User: The target is cell division protein ZapA from Bacillaceae.

Target sequence: MAGQQANNQDKRRTTVTIYGDQYTVISDESKNHVNDVSKHVDAKMREMKRVNPYLDTRRLAVLTAINIADEYLKMQKDQGYISEEED

Starting minibinder: GYVQLPDEELTDDTLRRALRRVRRAIRARGGRIPDIEIEPDPESASPDSEFIALALLIAYLIITFAN

Structure prediction before any mutation:
């Protein structure tokens, strides 16, 4: 008997370290993808710190997100997807 | 060169608006918004961990969709 209970969500919990602090990423993406993205973000944060040595971690995280968005927009212009948009 | 921080005060509302804009842009391209949540580890959290996690969520969304 018993009803059929489908797993409604294919979510994974991955513990990552970004700029010295631990986070749990809950996502439907693979653990390998989550780890790769986390390494990219960590590396970008350390790059931003080298350019702006006195930024606190709050501003550093925001700067990192902004520059990742800028890289994405540059890629879209190179591929001809965007002619006028910001993030 | 690198994009610089705006002069404006960076608050939770600022980041939530940016997150909404990112999600809207993804939907406008016909993309699926992945179900991503980022939670600071409560035992190692810094005083600003929730704000930082929100900024990291924005970065994760962008990287995930940029491939």
């Amino acid at each position: 008997m018993a009803g059929q209970q489908a797993n409604n969500q294919d979510k994974r919990r991955t513990t990552v370290t970004i700029y010295g602090d631990q986070y749990t990423v809950i996502s439907d993406e693979s653990k390998n993808h989550v780890n790769d993205v986390s390494k990219h973000v960590d590396a970008k944060m350390r790059e931003m710190k080298r350019v702006n040595p006195y930024l606190d971690t709050r501003r550093l995280a925001v700067l990192t997100a902004i520059n990742i968005a800028d890289e994405y927009l540059k890629m879209q212009k190179d591929q001809g997807y965007i002619s006028e948009e910001e993030d | 060169g690198y994009v610089q921080l705006p002069d404006e005060e960076l608050t939770d509302d600022t980041l939530r608006r940016a997150l909404r804009r990112v999600r809207r842009a993804i939907r406008a391209r016909g993309g699926r918004i992945p179900d991503i949540e980022i939670e600071p580890d409560p035992e190692s959290a810094s005083p600003d961990s929730e704000f930082i996690a929100l900024a990291l969520l924005i970065a994760y969304l962008i990287i995930t969709f940029a491939n």

Advisor: All structures and binding outcomes here come from models of the complex, not from measurements.

User: What do Leu15Tyr and Ala66Leu do to the binder?

Advisor: Leu15, in helix 1, grazes target Val62, while loop residue Ala66 rests on target Tyr72. Predicted affinity falls, so the start remains the working design. Tyr15 contacts Val62 and Leu66 adds target Met75, but salt bridges to target Lys11 and Arg58 disappear. The added bulk may unsettle the fit, though neither change is tested alone.

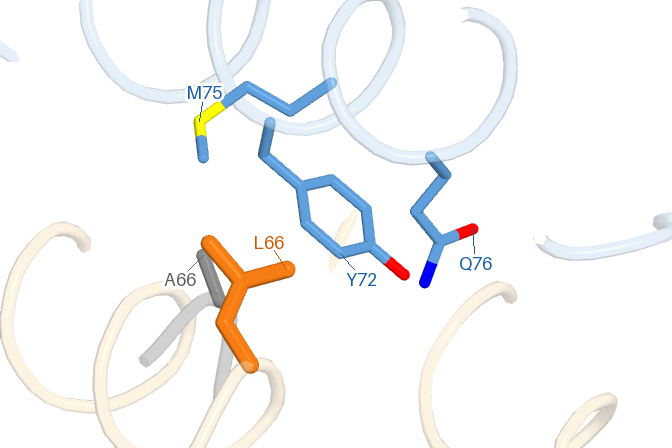
Ala66Leu is shown with the old side chain gray, the new one orange, and target Tyr72, Met75 and Gln76 blue. Each close-up shows one of several predicted models, with close polar atoms joined by dashes; the text goes by what most predictions agree on, which may be fewer bonds.

User: What about Asp12Leu in helix 1?

Advisor: Asp12 has no lasting contact with the target. Computed binding goes up, and the change enters the working design. Leu12 has no steady partner either, although binder Asp7 gains a salt bridge to target Arg59. Any benefit is probably indirect.

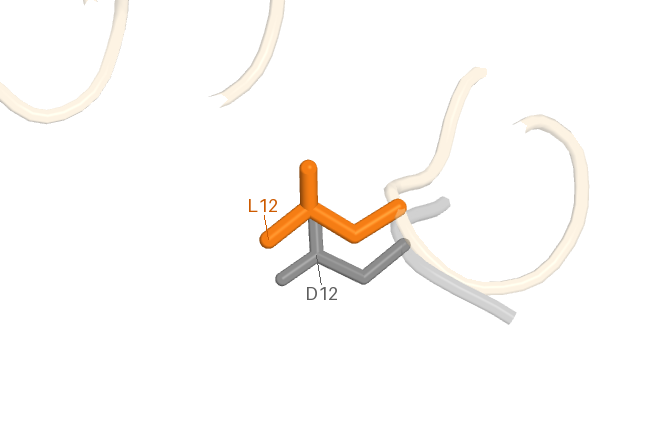
Asp12Leu is shown with the old binder overlaid on the new pose and no target residue nearby.

User: Suppose Ile36Val and Ser49Phe come together.

Advisor: Loop residue Ile36 lies against target Val25, and Ser49, in helix 2, brushes target Tyr23. The pair raises predicted affinity, and both are kept. Val36 now meets target Ser27, while Phe49 packs against Tyr23. Contact between aromatic rings plausibly helps, but this trial cannot divide the credit.

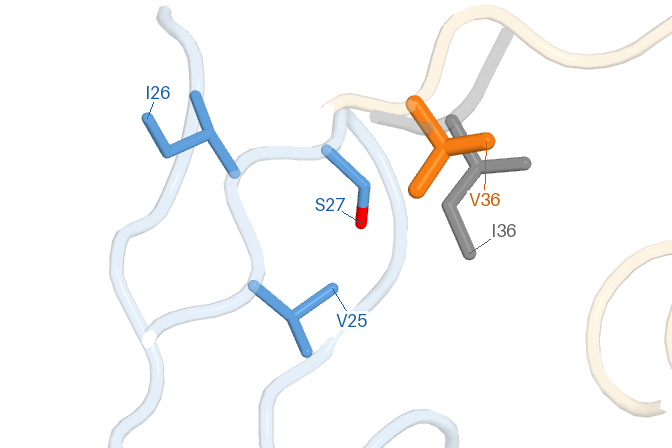
Ile36Val appears beside target Val25, Ile26 and Ser27.

User: How does Ile52Val fare in helix 2?

Advisor: Ile52 sits against target Ile18, Tyr23 and Met45. Computed binding is about level, so isoleucine stays. Valine loses Met45 but retains the other two, which may be enough for this hydrophobic patch.

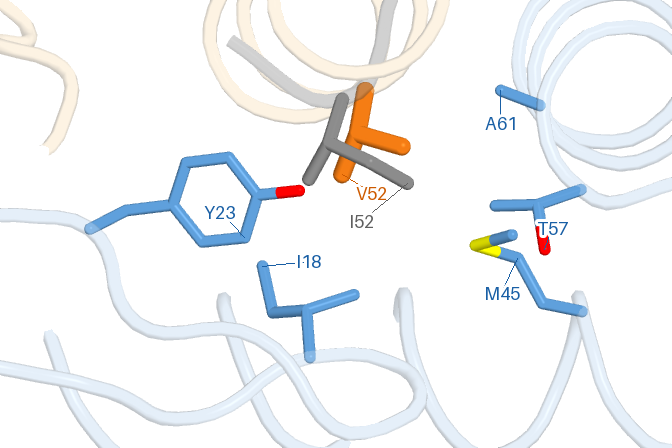
Ile52Val is drawn with target residues including Ile18, Tyr23 and Met45.

User: And Tyr2Arg, in the N-terminal loop?

Advisor: Tyr2 hydrogen-bonds to target Glu47 and lies against it, Met48 and Val51. Predicted affinity falls sharply, and the change is dropped. Arg2 only skims target Asn67. A flexible, charged side chain seems a poor replacement for a ring covering nonpolar surface, even with a glutamate nearby.

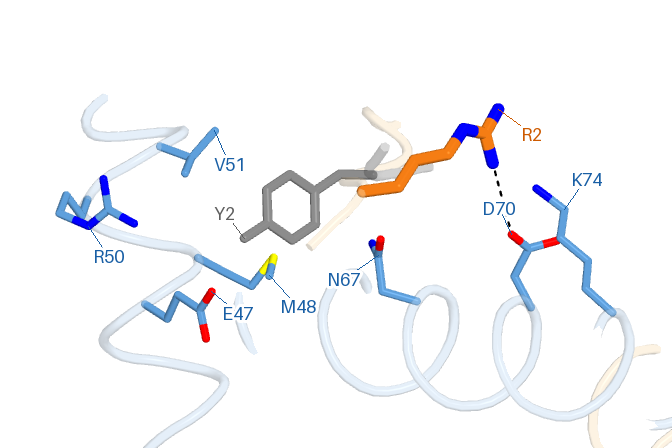
Tyr2Arg is shown near target Glu47, Met48, Val51 and Asn67.

User: What happens with Leu61Tyr in helix 2?

Advisor: Leu61 makes no consistent target contact. Computed binding goes far down, so leucine remains. Tyrosine finds no partner either, and binder Leu10 and Thr14 lose packing elsewhere. The contacts at position 61 do not explain the result.

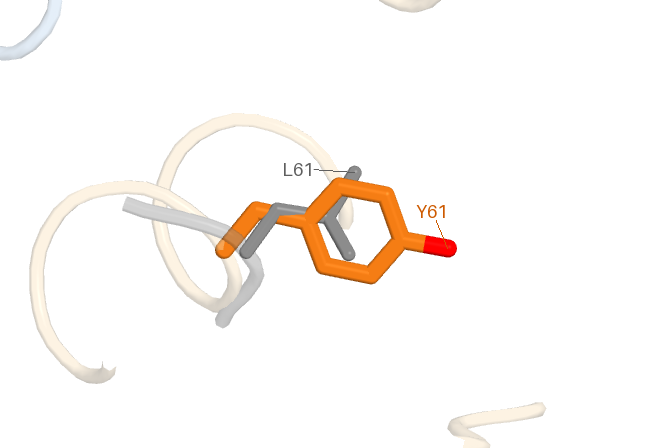
Leu61Tyr is shown with no target residue close enough to draw.

User: What does Ala59Ser do in the same helix?

Advisor: Ala59 lightly touches target Val37, Val41 and Ile68. Predicted affinity falls, and alanine is retained. Serine has the same faint contacts, so the likely cost is a hydroxyl placed among side chains that cannot hydrogen-bond to it.

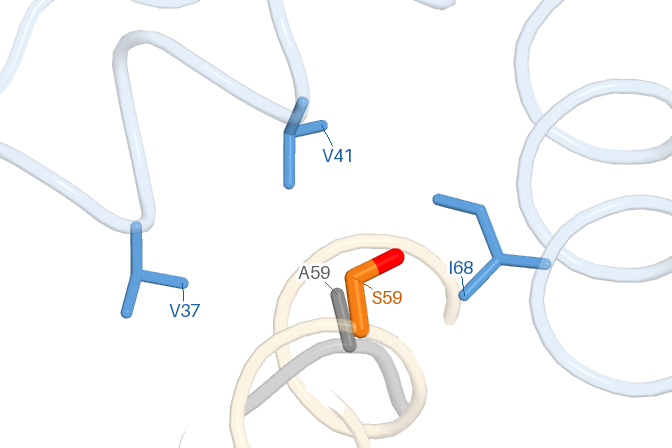
Ala59Ser appears among target Val37, Val41 and Ile68.

User: How about its neighbor, with Tyr60Phe?

Advisor: Tyr60 hydrogen-bonds to target Ser27 and also contacts Glu29 and Val37. There is a large fall in predicted affinity, so tyrosine stays. Phe60 lies against target Glu29, His33, Val34 and Val37 but cannot form the hydrogen bond. The hydroxyl probably anchors the ring in a way packing alone cannot.

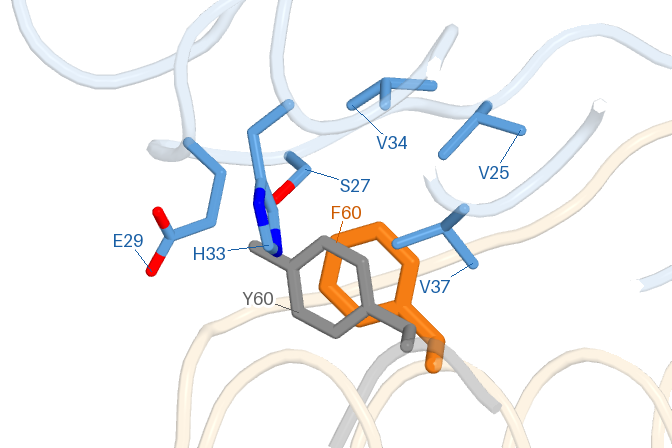
Tyr60Phe is drawn with target Ser27, Glu29, His33, Val34 and Val37.

User: What comes of Val3Ile in the N-terminal loop?

Advisor: Val3 touches target Ile66, Asn67 and Asp70, with a backbone hydrogen bond to Asn67. Computed binding hardly moves, and the working design is unchanged. Ile3 preserves that bond and the packing against Ile66 and Asp70, suggesting that either branched side chain serves.

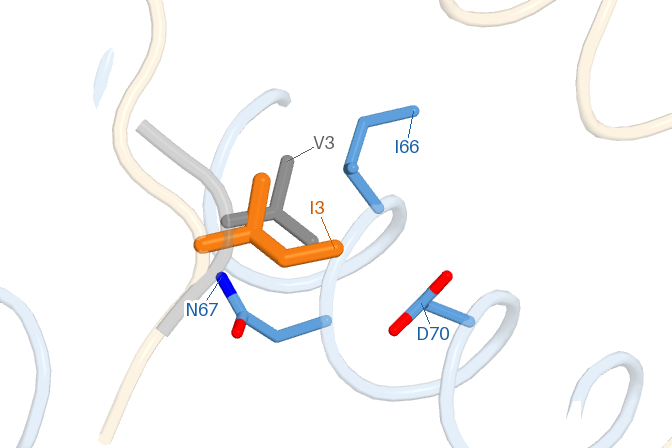
Val3Ile sits beside target Ile66, Asn67 and Asp70.

User: And Leu10Glu, further along that loop?

Advisor: Leu10 nestles among target Leu55, Arg59, Val62 and Leu63. Computed binding goes down, so the change is set aside. Glu10 holds no steady contact, and binder Tyr2 and Val3 lose some packing. This mostly nonpolar patch likely disfavors a carboxylate, which is costly to remove from water.

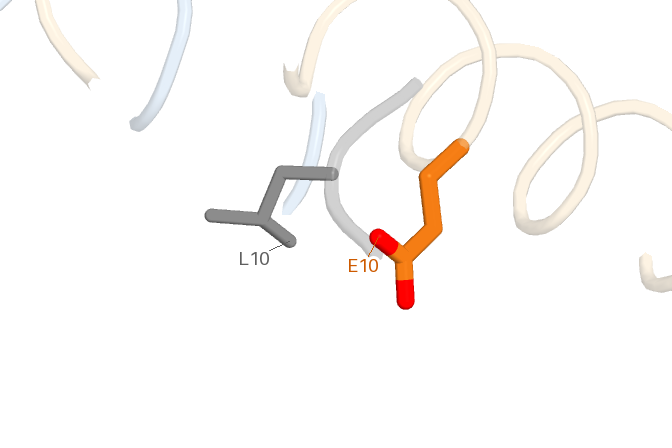
Leu10Glu is shown with the old binder superimposed on the new pose and no target residue in range.

User: What does Ile52Leu give?

Advisor: In helix 2, Ile52 still contacts target Ile18, Tyr23 and Met45. Predicted affinity is much the same, and isoleucine remains. Leucine trades Ile18 for target Ala61. Together with the valine trial, this suggests some freedom in the shape of the aliphatic side chain.

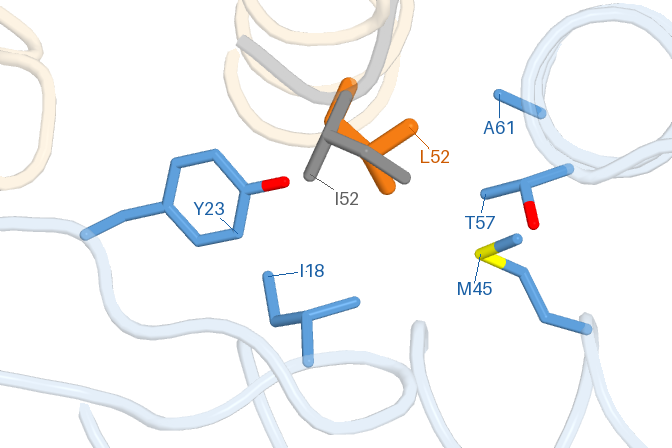
Ile52Leu appears with target Ile18, Tyr23, Met45 and Ala61.

User: What if Tyr2Ile is paired with Thr64Ser?

Advisor: Tyr2 bonds to target Glu47 and covers Met48 and Val51; Thr64, in helix 2, hydrogen-bonds to target His33. Predicted affinity falls, and neither is kept. Ser64 preserves its bond, whereas Ile2 reaches only Met48. Losing tyrosine is the likelier cause, though it is not isolated here.

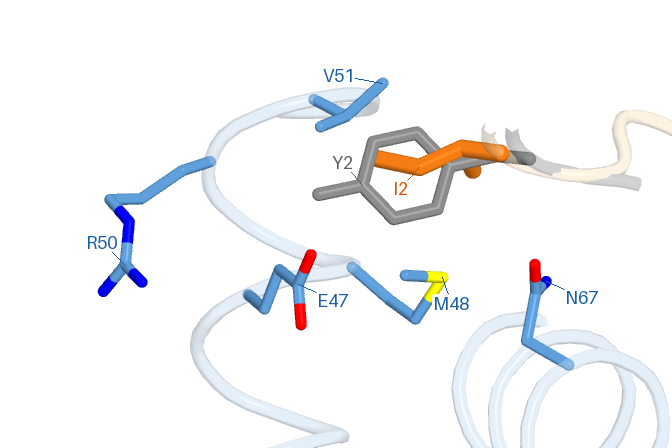
Tyr2Ile is shown near target Glu47, Met48 and Val51.

User: How do Arg21Val and Ser46Lys fare?

Advisor: Arg21, in helix 1, leans on target Leu73, and loop residue Ser46 just reaches target Asp21. Computed binding goes down steeply, so both are discarded. Lys46 forms a salt bridge with Asp21, but Val21 has no stable contact and the binder shifts position. The new charge pair apparently cannot offset the disruption, which either change could cause.

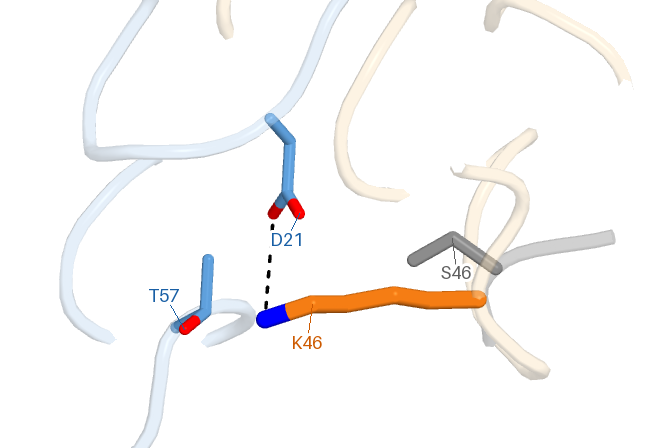
Ser46Lys is drawn with target Asp21 and Thr57.

User: And Tyr2Leu with Thr64Ile?

Advisor: Tyr2 and Thr64 hydrogen-bond to target Glu47 and His33, respectively, with the ring also covering Met48 and Val51. The pair lowers predicted affinity and is not adopted. Leu2 keeps Met48 and Val51, and Ile64 meets target Glu29 and Val37, but both hydrogen bonds vanish. Nonpolar contact seems insufficient at one or both sites.

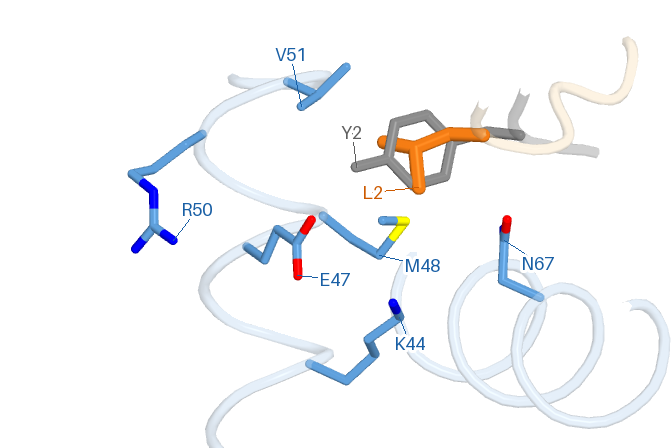
Tyr2Leu appears beside target Glu47, Met48 and Val51.

User: What is the effect of Leu56Arg in helix 2?

Advisor: Leu56 presses against target Ile18. With arginine, computed binding goes down, so leucine stays. Arg56 touches both Ile18 and target Tyr23, but bringing a charge into these hydrophobic surroundings probably costs more than the added contact returns.

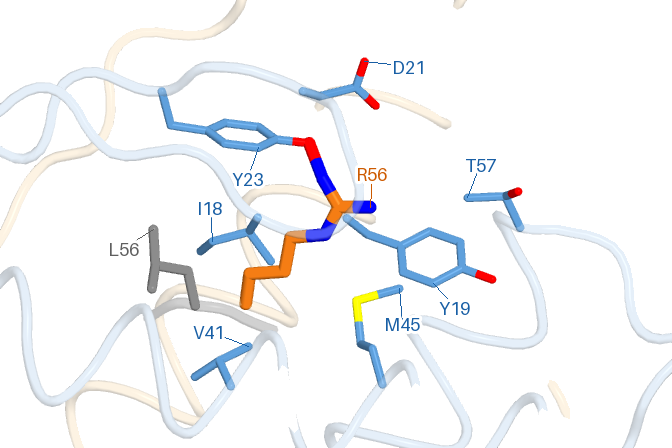
Leu56Arg is shown among target residues including Ile18, Tyr23, Val41 and Met45.

User: What about Ile62Ala, also in helix 2?

Advisor: Ile62 contacts target Ile68, Ala69 and Tyr72. Predicted affinity rises, and alanine joins the working design. Ala62 keeps only Tyr72, but binder Ile58 now meets Ala69 and binder Ala59 settles against Ile68. A smaller side chain may let the helix seat more snugly.

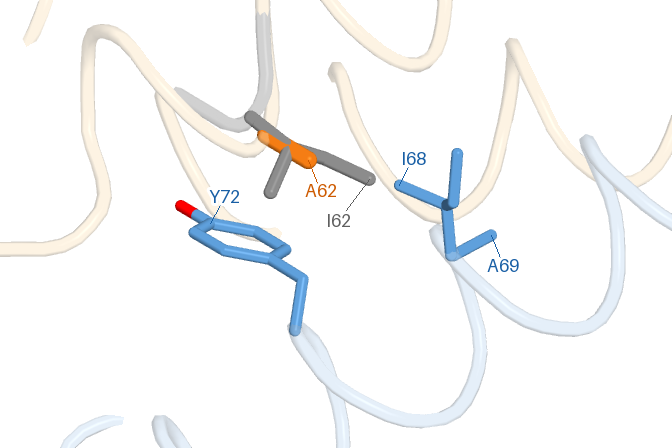
Ile62Ala is drawn against target Ile68, Ala69 and Tyr72.

User: How does Ala25Gln do in helix 1?

Advisor: Ala25 touches target Ile82. Computed binding holds roughly steady, so alanine is retained. Gln25 adds target Tyr72, Leu73 and Gln76, hydrogen-bonding to the last, while binder Phe65 loses Tyr72. That loss, or the cost of ordering a flexible polar side chain, may cancel the gains.

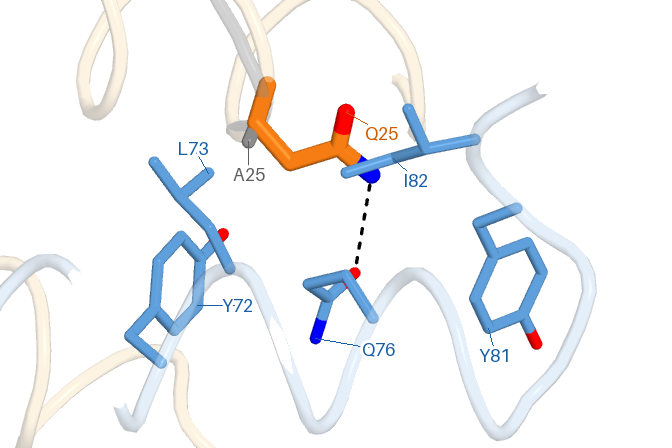
Ala25Gln appears with target Tyr72, Leu73, Gln76 and Ile82.

User: What follows from Val36Leu and Phe51Glu?

Advisor: Loop residue Val36 meets target Ser27, and Phe51, in helix 2, lies across target Arg58 and Val62. Predicted affinity falls, and neither carries forward. Leu36 switches to target Val25; Glu51 keeps both neighbors without forming a salt bridge to Arg58. Glutamate may cover this surface less well than a ring, but the two effects are not separated.

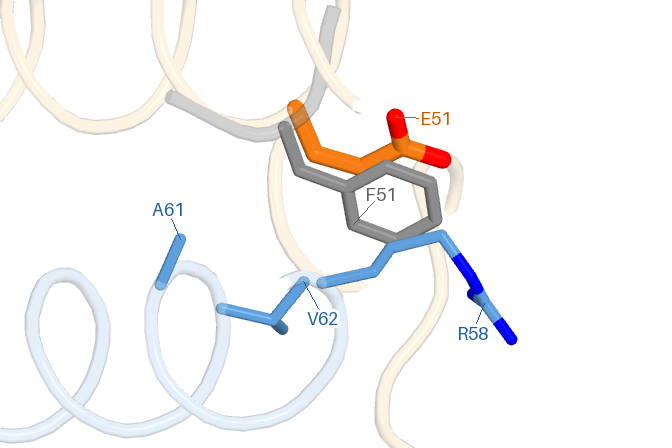
Phe51Glu is shown with target Arg58, Ala61 and Val62.

User: And Arg21Leu with Ile26Phe, both in helix 1?

Advisor: Arg21 rests on target Leu73, while binder Ile26 grazes target Tyr72. Computed binding goes down greatly, leaving the working design as it is. Leu21 only brushes target Met75, and Phe26 has no lasting partner. Both trials replacing Arg21 fare badly, hinting that it matters, but each includes another change.

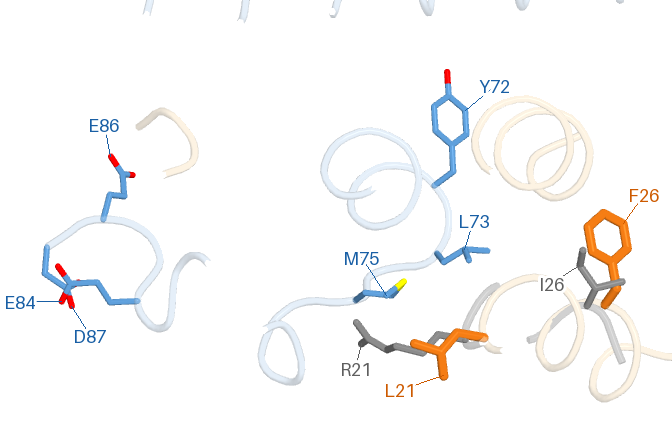
Arg21Leu and Ile26Phe are drawn with target residues including Tyr72, Leu73 and Met75.

User: Which design is best overall?

Advisor: The one carrying Asp12Leu, Ile36Val, Ser49Phe and Ile62Ala. Its predicted affinity is far above that of the start, and its interface is modeled with confidence.

Final sequence: GYVQLPDEELTLDTLRRALRRVRRAIRARGGRIPDVEIEPDPESASPDFEFIALALLIAYLAITFAN

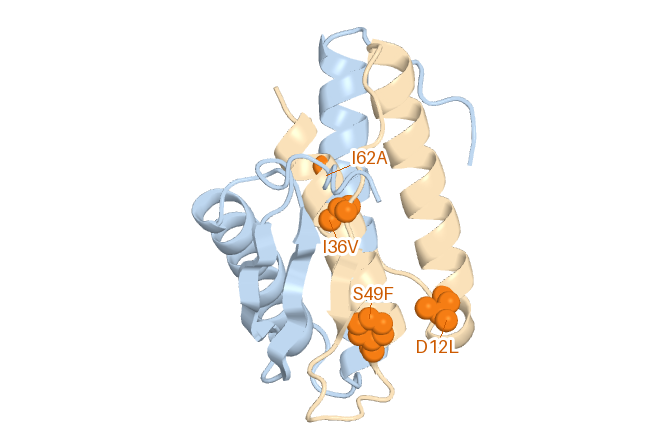
The whole final complex has the target pale blue, the binder pale orange, and side chains differing from the start as orange spheres.

User: What does this target want from a binder?

Advisor: The predictions favor an interface carried by the N-terminal loop, a short strand and helix 2. In the loop, they favor tyrosine at position 2 for target Glu47, Met48 and Val51, valine or isoleucine at 3, and leucine at 10 for the patch around target Val62. Binder Glu37, Glu39 and Asp41 pair their backbones with target Ile26, Thr24 and Gln22, although no trial varies them.

Along helix 2, the models favor aliphatic side chains at 52 and 56 against target Ile18, alanine at 59 and 62, and tyrosine with its hydroxyl at 60. Support for binder Arg21, Val36, Phe49, Phe51 and a hydroxyl at 64 is less certain, since it comes from paired changes. Leucine is preferred at 12 and 61 despite lacking steady contacts.

The predictions argue against arginine at 2 or 56, glutamate at 10, serine at 59, phenylalanine at 60 and tyrosine at 61. Overall, they favor keeping charge off the hydrophobic patches, preserving the tyrosine anchors, and leaving helix 2 room to sit close to the target.